Client: The target is bleomycin resistance protein, from bacteria: MKLIEVIPCLRIFDEQKAREFYIEFLEFTVDWEHKFEDDFPIYMQIAKGDCHLHLTEHHGDGCPGSSLIIDMKGLEAYQQTLLSKEYKYARPGFEKTEWGTLEMAISDPFGNRLTFSERLQ

The starting minibinder is: GPSARYRAMARALIEYRRQVRTSDDPLEIRGAEHGLRLLLRIVDDMLPDPADRRRFRRLYRRLMQ

Consultant: Every structure and outcome here is computed rather than measured, with each effect resting on how a prediction model rates the interface.

Client: What do p.Tyr16Phe and p.Leu38Met do to the binder?

Consultant: They score far below the start, which remains the incumbent. In helix 1, Phe16 lacks the hydroxyl that bonded to target His34, and it leaves target Phe36. In helix 2, Met38 loses target His58. Either loss could matter.

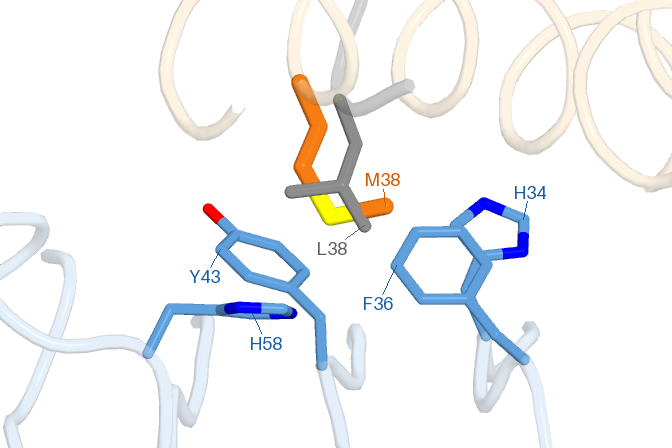
The p.Leu38Met swap near target His34, Phe36, Tyr43 and His58, with old side chain gray, new orange and target residues blue. The close-ups each come from a single predicted structure, whose polar contacts are dashed; the text follows the consensus of the predictions, so the two can differ.

Client: And p.Tyr16Leu with p.Met46Glu?

Consultant: This pair scores above the start and becomes the incumbent. Leu16 only grazes target His34 and Phe36, so the tyrosine's hydrogen bond appears dispensable. Glu46, in helix 2, lies against target Phe40 and Pro41 as methionine did. The contacts don't explain the gain.

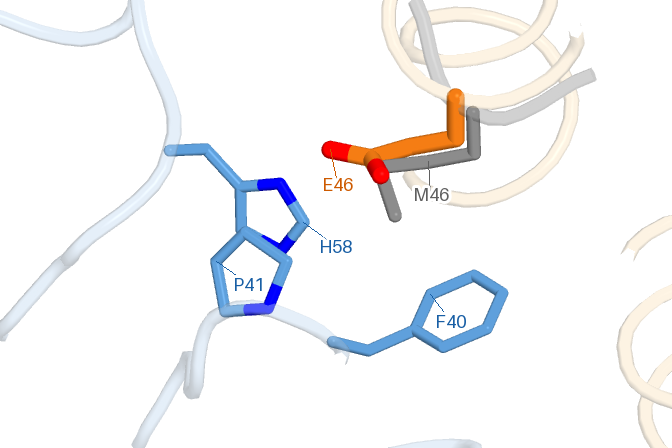
The p.Met46Glu swap beside target Phe40, Pro41 and His58.

Client: What about p.Leu38Phe and p.Pro50Ala?

Consultant: They score level with the incumbent and are not kept. Phe38 retains target Phe36, Tyr43 and His58 and adds target Pro41 and Ile42, without evident benefit. Position 50, in helix 3, has no lasting target contact either way.

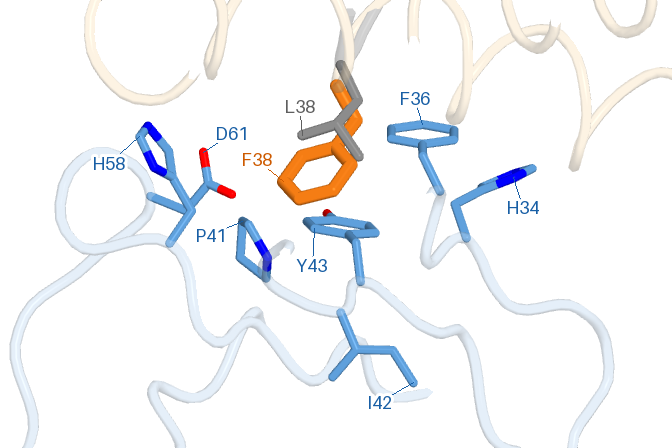
The p.Leu38Phe swap among target Phe36, Pro41, Ile42, Tyr43 and His58.

Client: Suppose p.His34Phe joins p.Leu38Phe and p.Pro50Ala.

Consultant: That scores above the incumbent, and all three carry forward. Binder Phe34, in helix 2, keeps histidine's contact with target Trp32 and also reaches target His54. Only this swap differs from the previous round, so it earns the credit in this background. A less polar ring probably suits those aromatic strand residues.

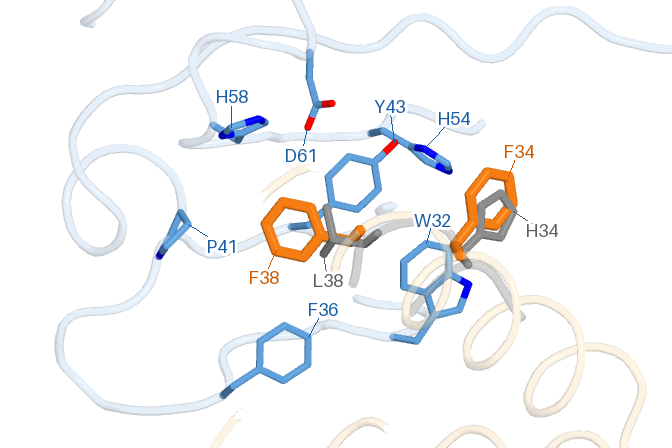
The p.Leu38Phe and p.His34Phe swaps with target Trp32, Phe36, Tyr43, His54 and His58.

Client: Next, p.Phe38Tyr with p.Leu39Glu?

Consultant: The design drops far below the incumbent. Tyr38 retains only target Tyr43, while Glu39 puts a charge against target Phe36, where leucine sat. Added polarity plausibly suits this greasy patch poorly.

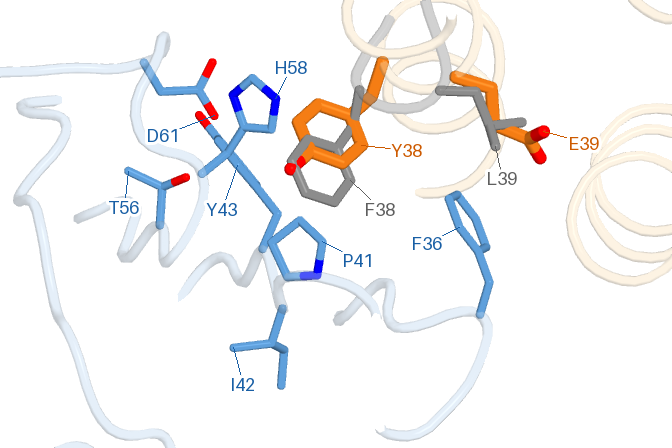
The p.Phe38Tyr and p.Leu39Glu swaps near target Phe36, Tyr43 and His58.

Client: How do p.Arg5Ile, p.Ala8Pro and p.Ala32Gly fare?

Consultant: Far below the incumbent. Ile5 cannot make arginine's salt bridge to target Asp39. Pro8 still meets target Glu37 but may distort helix 1, and Gly32 gives up a faint touch on target His34.

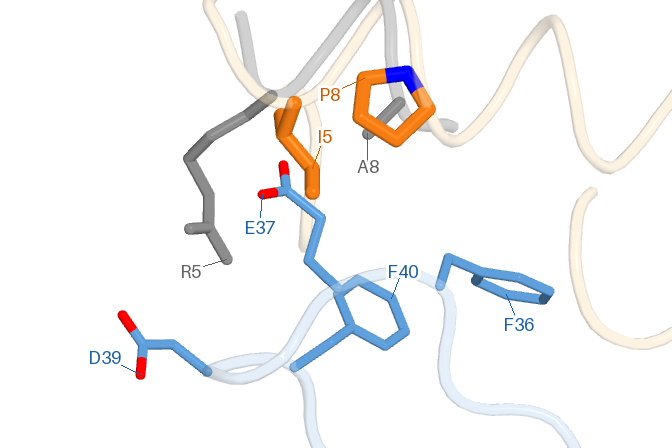
The p.Arg5Ile and p.Ala8Pro swaps beside target Glu37, Asp39 and Phe40.

Client: And p.Leu27Tyr, p.Gly35Ser and p.Ile42Val, all in helix 2?

Consultant: They score far below the incumbent, with no reliable placement on the target. Previously, binder Leu27 rested on target Asp31 and Trp32, Gly35 made a backbone hydrogen bond to target His34, and binder Ile42 covered target Phe36, Phe40 and His58. Which change matters most is unclear.

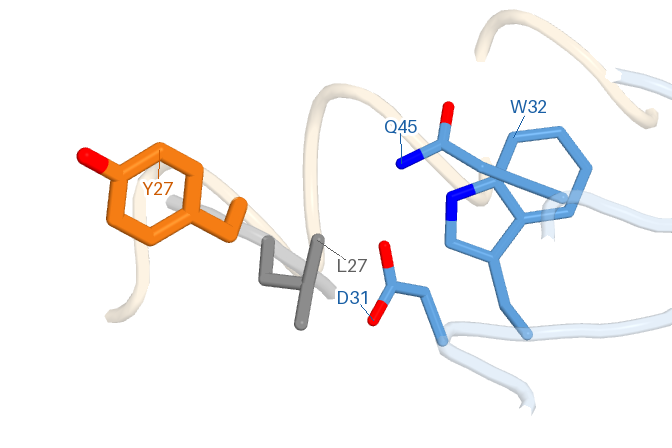
The p.Leu27Tyr swap, laid onto the earlier design's pose, near target Asp31, Trp32 and Gln45.

Client: What happens with p.Arg5Glu, p.Leu27Gln and p.Leu39Val?

Consultant: The result is far below the incumbent. Glu5 replaces the salt bridge to target Asp39 with a like charge, and polar Gln27 loses target Trp32. Val39 still reaches target Phe36. Repulsion and lost nonpolar contact may both contribute.

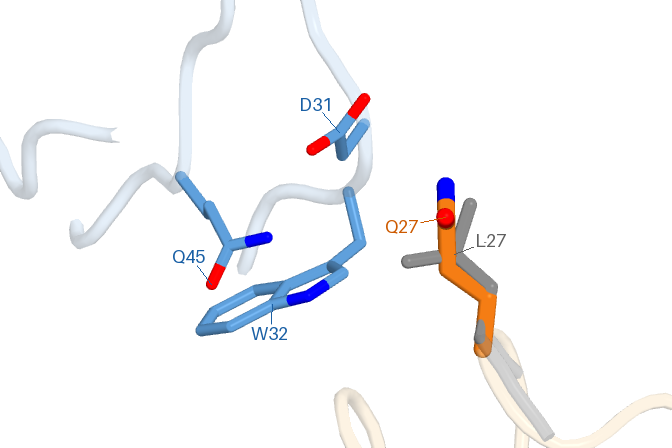
The p.Leu27Gln swap beside target Asp31, Trp32 and Gln45.

Client: Then p.Ala12Gly with p.Arg37Tyr?

Consultant: This scores above the incumbent and replaces it. Gly12, in helix 1, mostly withdraws from target Phe36, while binder Leu16 now settles against that ring. Removing the methyl may allow a better fit, but binder Tyr37 could also contribute, although neither it nor the arginine steadily contacts the target.

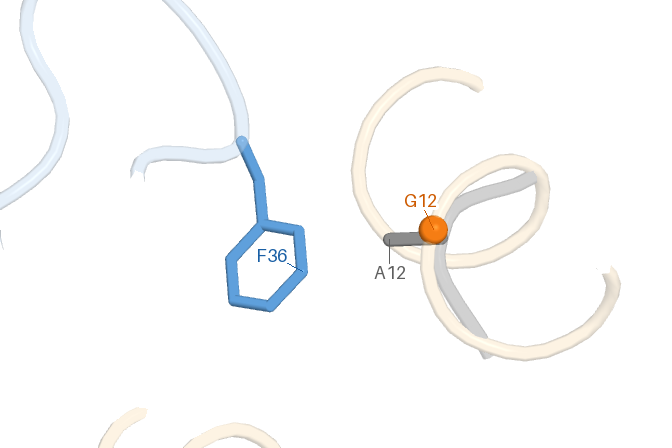
The p.Ala12Gly swap next to target Phe36.

Client: What of p.Leu27Met, p.Gly35Gln and p.Arg41His?

Consultant: They land far below the incumbent. Met27 keeps leucine's partners, but Gln35 trades the backbone bond to target His34 for packing, perhaps pushing the helix away. His41 loses arginine's salt bridge to target Asp61 and its bond to target His58.

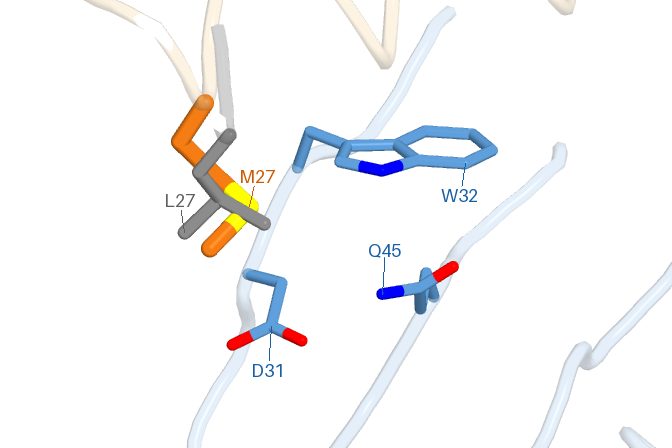
The p.Leu27Met swap near target Asp31, Trp32 and Gln45.

Client: And p.Leu16His with p.Asp45Asn?

Consultant: Far below the incumbent, and the binder's position becomes uncertain. Leu16 had lain against target Phe36, and Asp45, in helix 2, had hydrogen-bonded to target His59. Losing either the greasy side chain or the charge might be responsible.

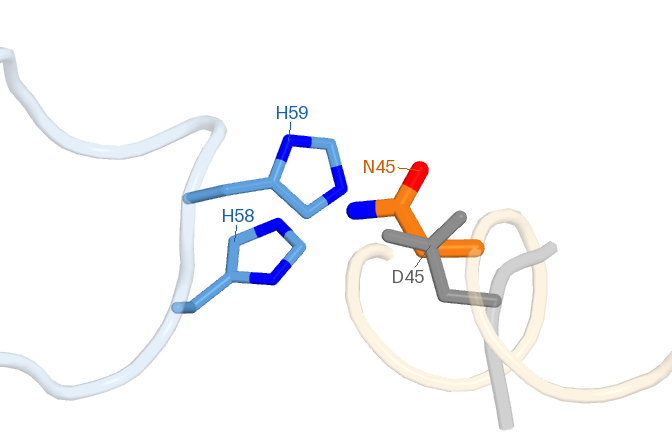
The p.Asp45Asn swap, laid onto the earlier design's pose, near target His58 and His59.

Client: How about p.Gly31Glu, p.Arg41Glu and p.Ile42Leu?

Consultant: They score far below the incumbent, without a trustworthy pose. Glu31 adds bulk where glycine's backbone bonded to target His34, Glu41 could repel target Asp61, and Leu42 reshapes a side chain that met target Phe36, Phe40 and His58. These explanations remain tentative.

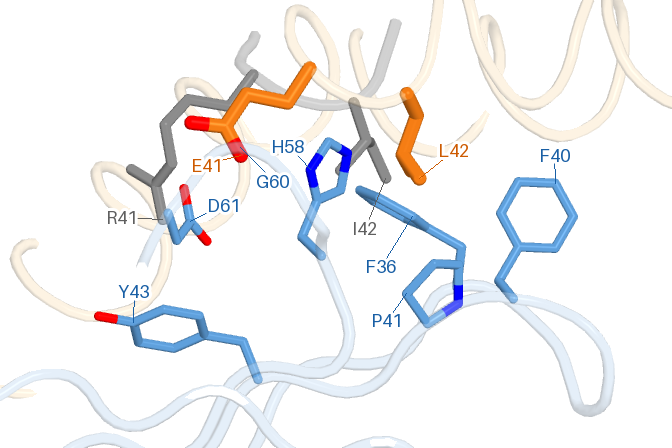
The p.Ile42Leu and p.Arg41Glu swaps with target Phe36, Phe40, His58 and Asp61.

Client: What do p.Arg5Ala and p.Arg41Gln give?

Consultant: A design scoring below the incumbent. Ala5 still touches target Phe40 and Gln41 still bonds to target His58, but the salt bridges to target Asp39 and Asp61 vanish, as does binder Arg11's to target Glu37. Charge pairing seems to count.

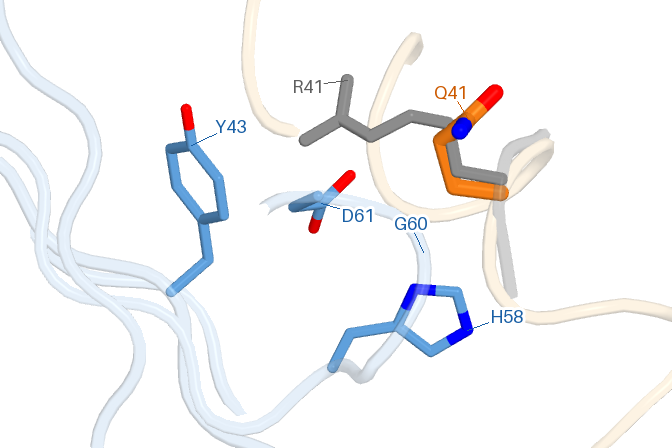
The p.Arg41Gln swap beside target His58 and Asp61.

Client: And p.Phe38His with p.Glu46Gln?

Consultant: These also score below the incumbent. His38 gains a hydrogen bond to target Asp61 but leaves target Phe36, Pro41 and Ile42. Gln46 keeps glutamate's partners and adds target His58. The new contacts apparently don't repay the lost nonpolar coverage.

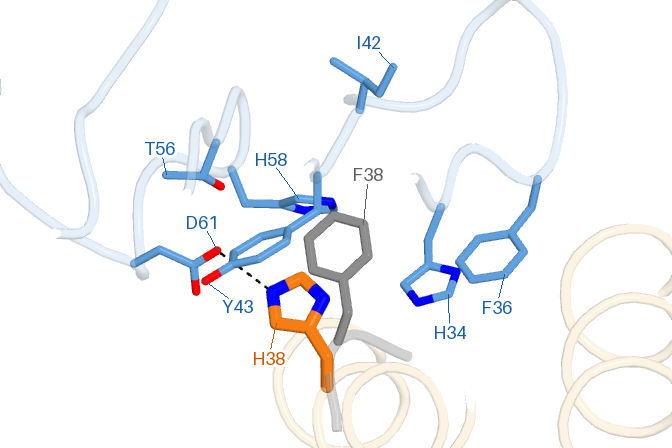
The p.Phe38His swap among target Phe36, Tyr43, His58 and Asp61.

Client: What about p.Arg11Asn, p.Gly35Thr and p.Phe38Leu?

Consultant: Together they fall far below the incumbent. Asn11 forfeits the salt bridge to target Glu37, and Leu38 keeps only target Tyr43. Thr35 presses against target His34, and the backbone bonds to it from binder positions 31 and 35 disappear. Leu38 served earlier incumbents, so I suspect the other swaps more.

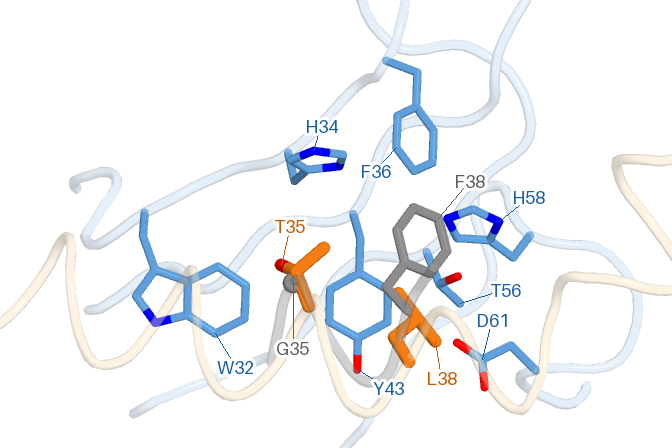
The p.Phe38Leu and p.Gly35Thr swaps near target His34, Phe36 and Tyr43.

Client: And p.Leu16Phe with p.Leu27Phe?

Consultant: They score far below the incumbent. Phe16 keeps target Phe36 and adds target His34, while Phe27 keeps target Asp31 and Trp32. The contacts leave the drop unexplained.

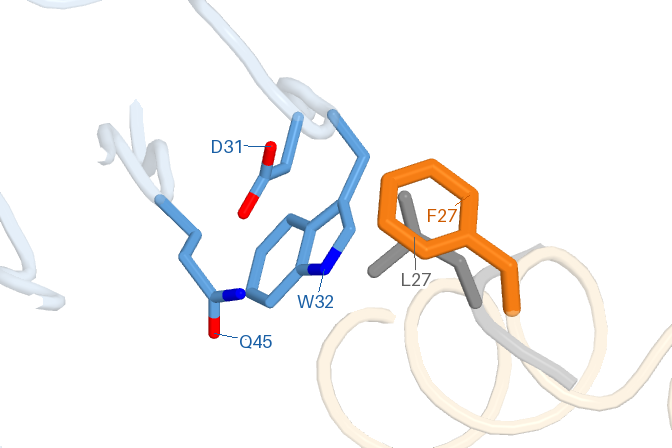
The p.Leu27Phe swap beside target Asp31, Trp32 and Gln45.

Client: How does the binder take p.Met9Ile and p.Phe38Pro?

Consultant: It scores far below the incumbent and cannot be placed with confidence. Met9 had rested on target Phe40. Pro38 removes the ring spanning target Phe36, Tyr43 and His58 and probably kinks helix 2, making it the likelier cause.

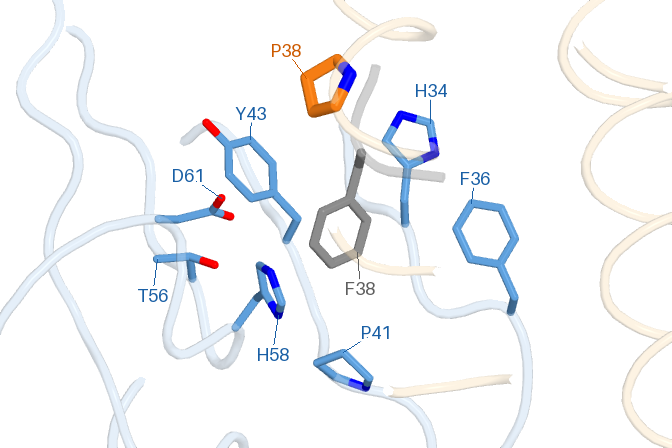
The p.Phe38Pro swap, laid onto the earlier design's pose, near target Phe36, Tyr43 and His58.

Client: And p.Ala32Gly with p.Leu39Phe?

Consultant: That comes out far below the incumbent. Gly32, like alanine, just brushes target His34. Phe39 reaches target His34 as well as Phe36, but binder Leu16 and Phe38 lose target Phe36, and Gly35 loses its backbone bond. The larger ring may crowd its neighbors.

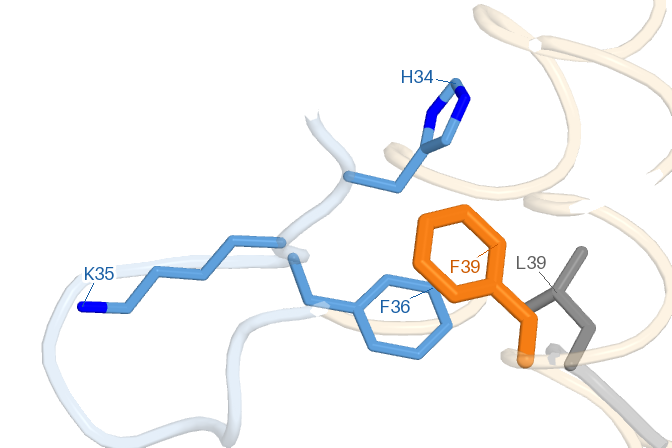
The p.Leu39Phe swap near target His34, Lys35 and Phe36.

Client: Which design is best overall?

Consultant: The incumbent from round nine, which scores far above the start and has a confidently predicted interface. It carries p.Ala12Gly, p.Tyr16Leu, p.His34Phe, p.Arg37Tyr, p.Leu38Phe, p.Met46Glu and p.Pro50Ala.

Its sequence is: GPSARYRAMARGLIELRRQVRTSDDPLEIRGAEFGLYFLLRIVDDELPDAADRRRFRRLYRRLMQ

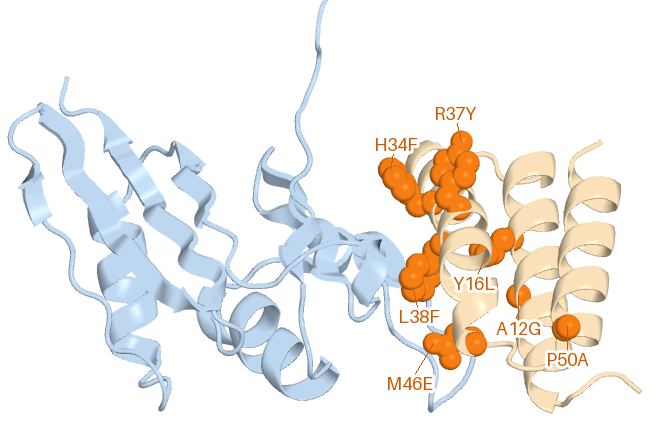
The whole final complex, with target pale blue, binder pale orange and side chains that differ from the start as orange spheres.

Client: So what does this target want from a binder?

Consultant: The predictions favor a nonpolar center, with binder Leu16, Phe38, Leu39 and Ile42 around target Phe36, and binder Met9 on target Phe40. Binder Leu27 and Phe34 cover target Trp32, with Phe34 the best-isolated gain. Glycines at binder positions 31 and 35 appear to let helix 2 approach target His34. At the edges, binder Arg5, Arg11 and Arg41 pair with target Asp39, Glu37 and Asp61, while binder Asp45 bonds to target His59.

The predictions disfavor helical prolines at binder positions 8 and 38, side chains replacing those two glycines, polar residues in the center, aromatic rings at 16, 27 or 39, and loss of those arginines. Because the swaps came in groups, most of these preferences are inferences.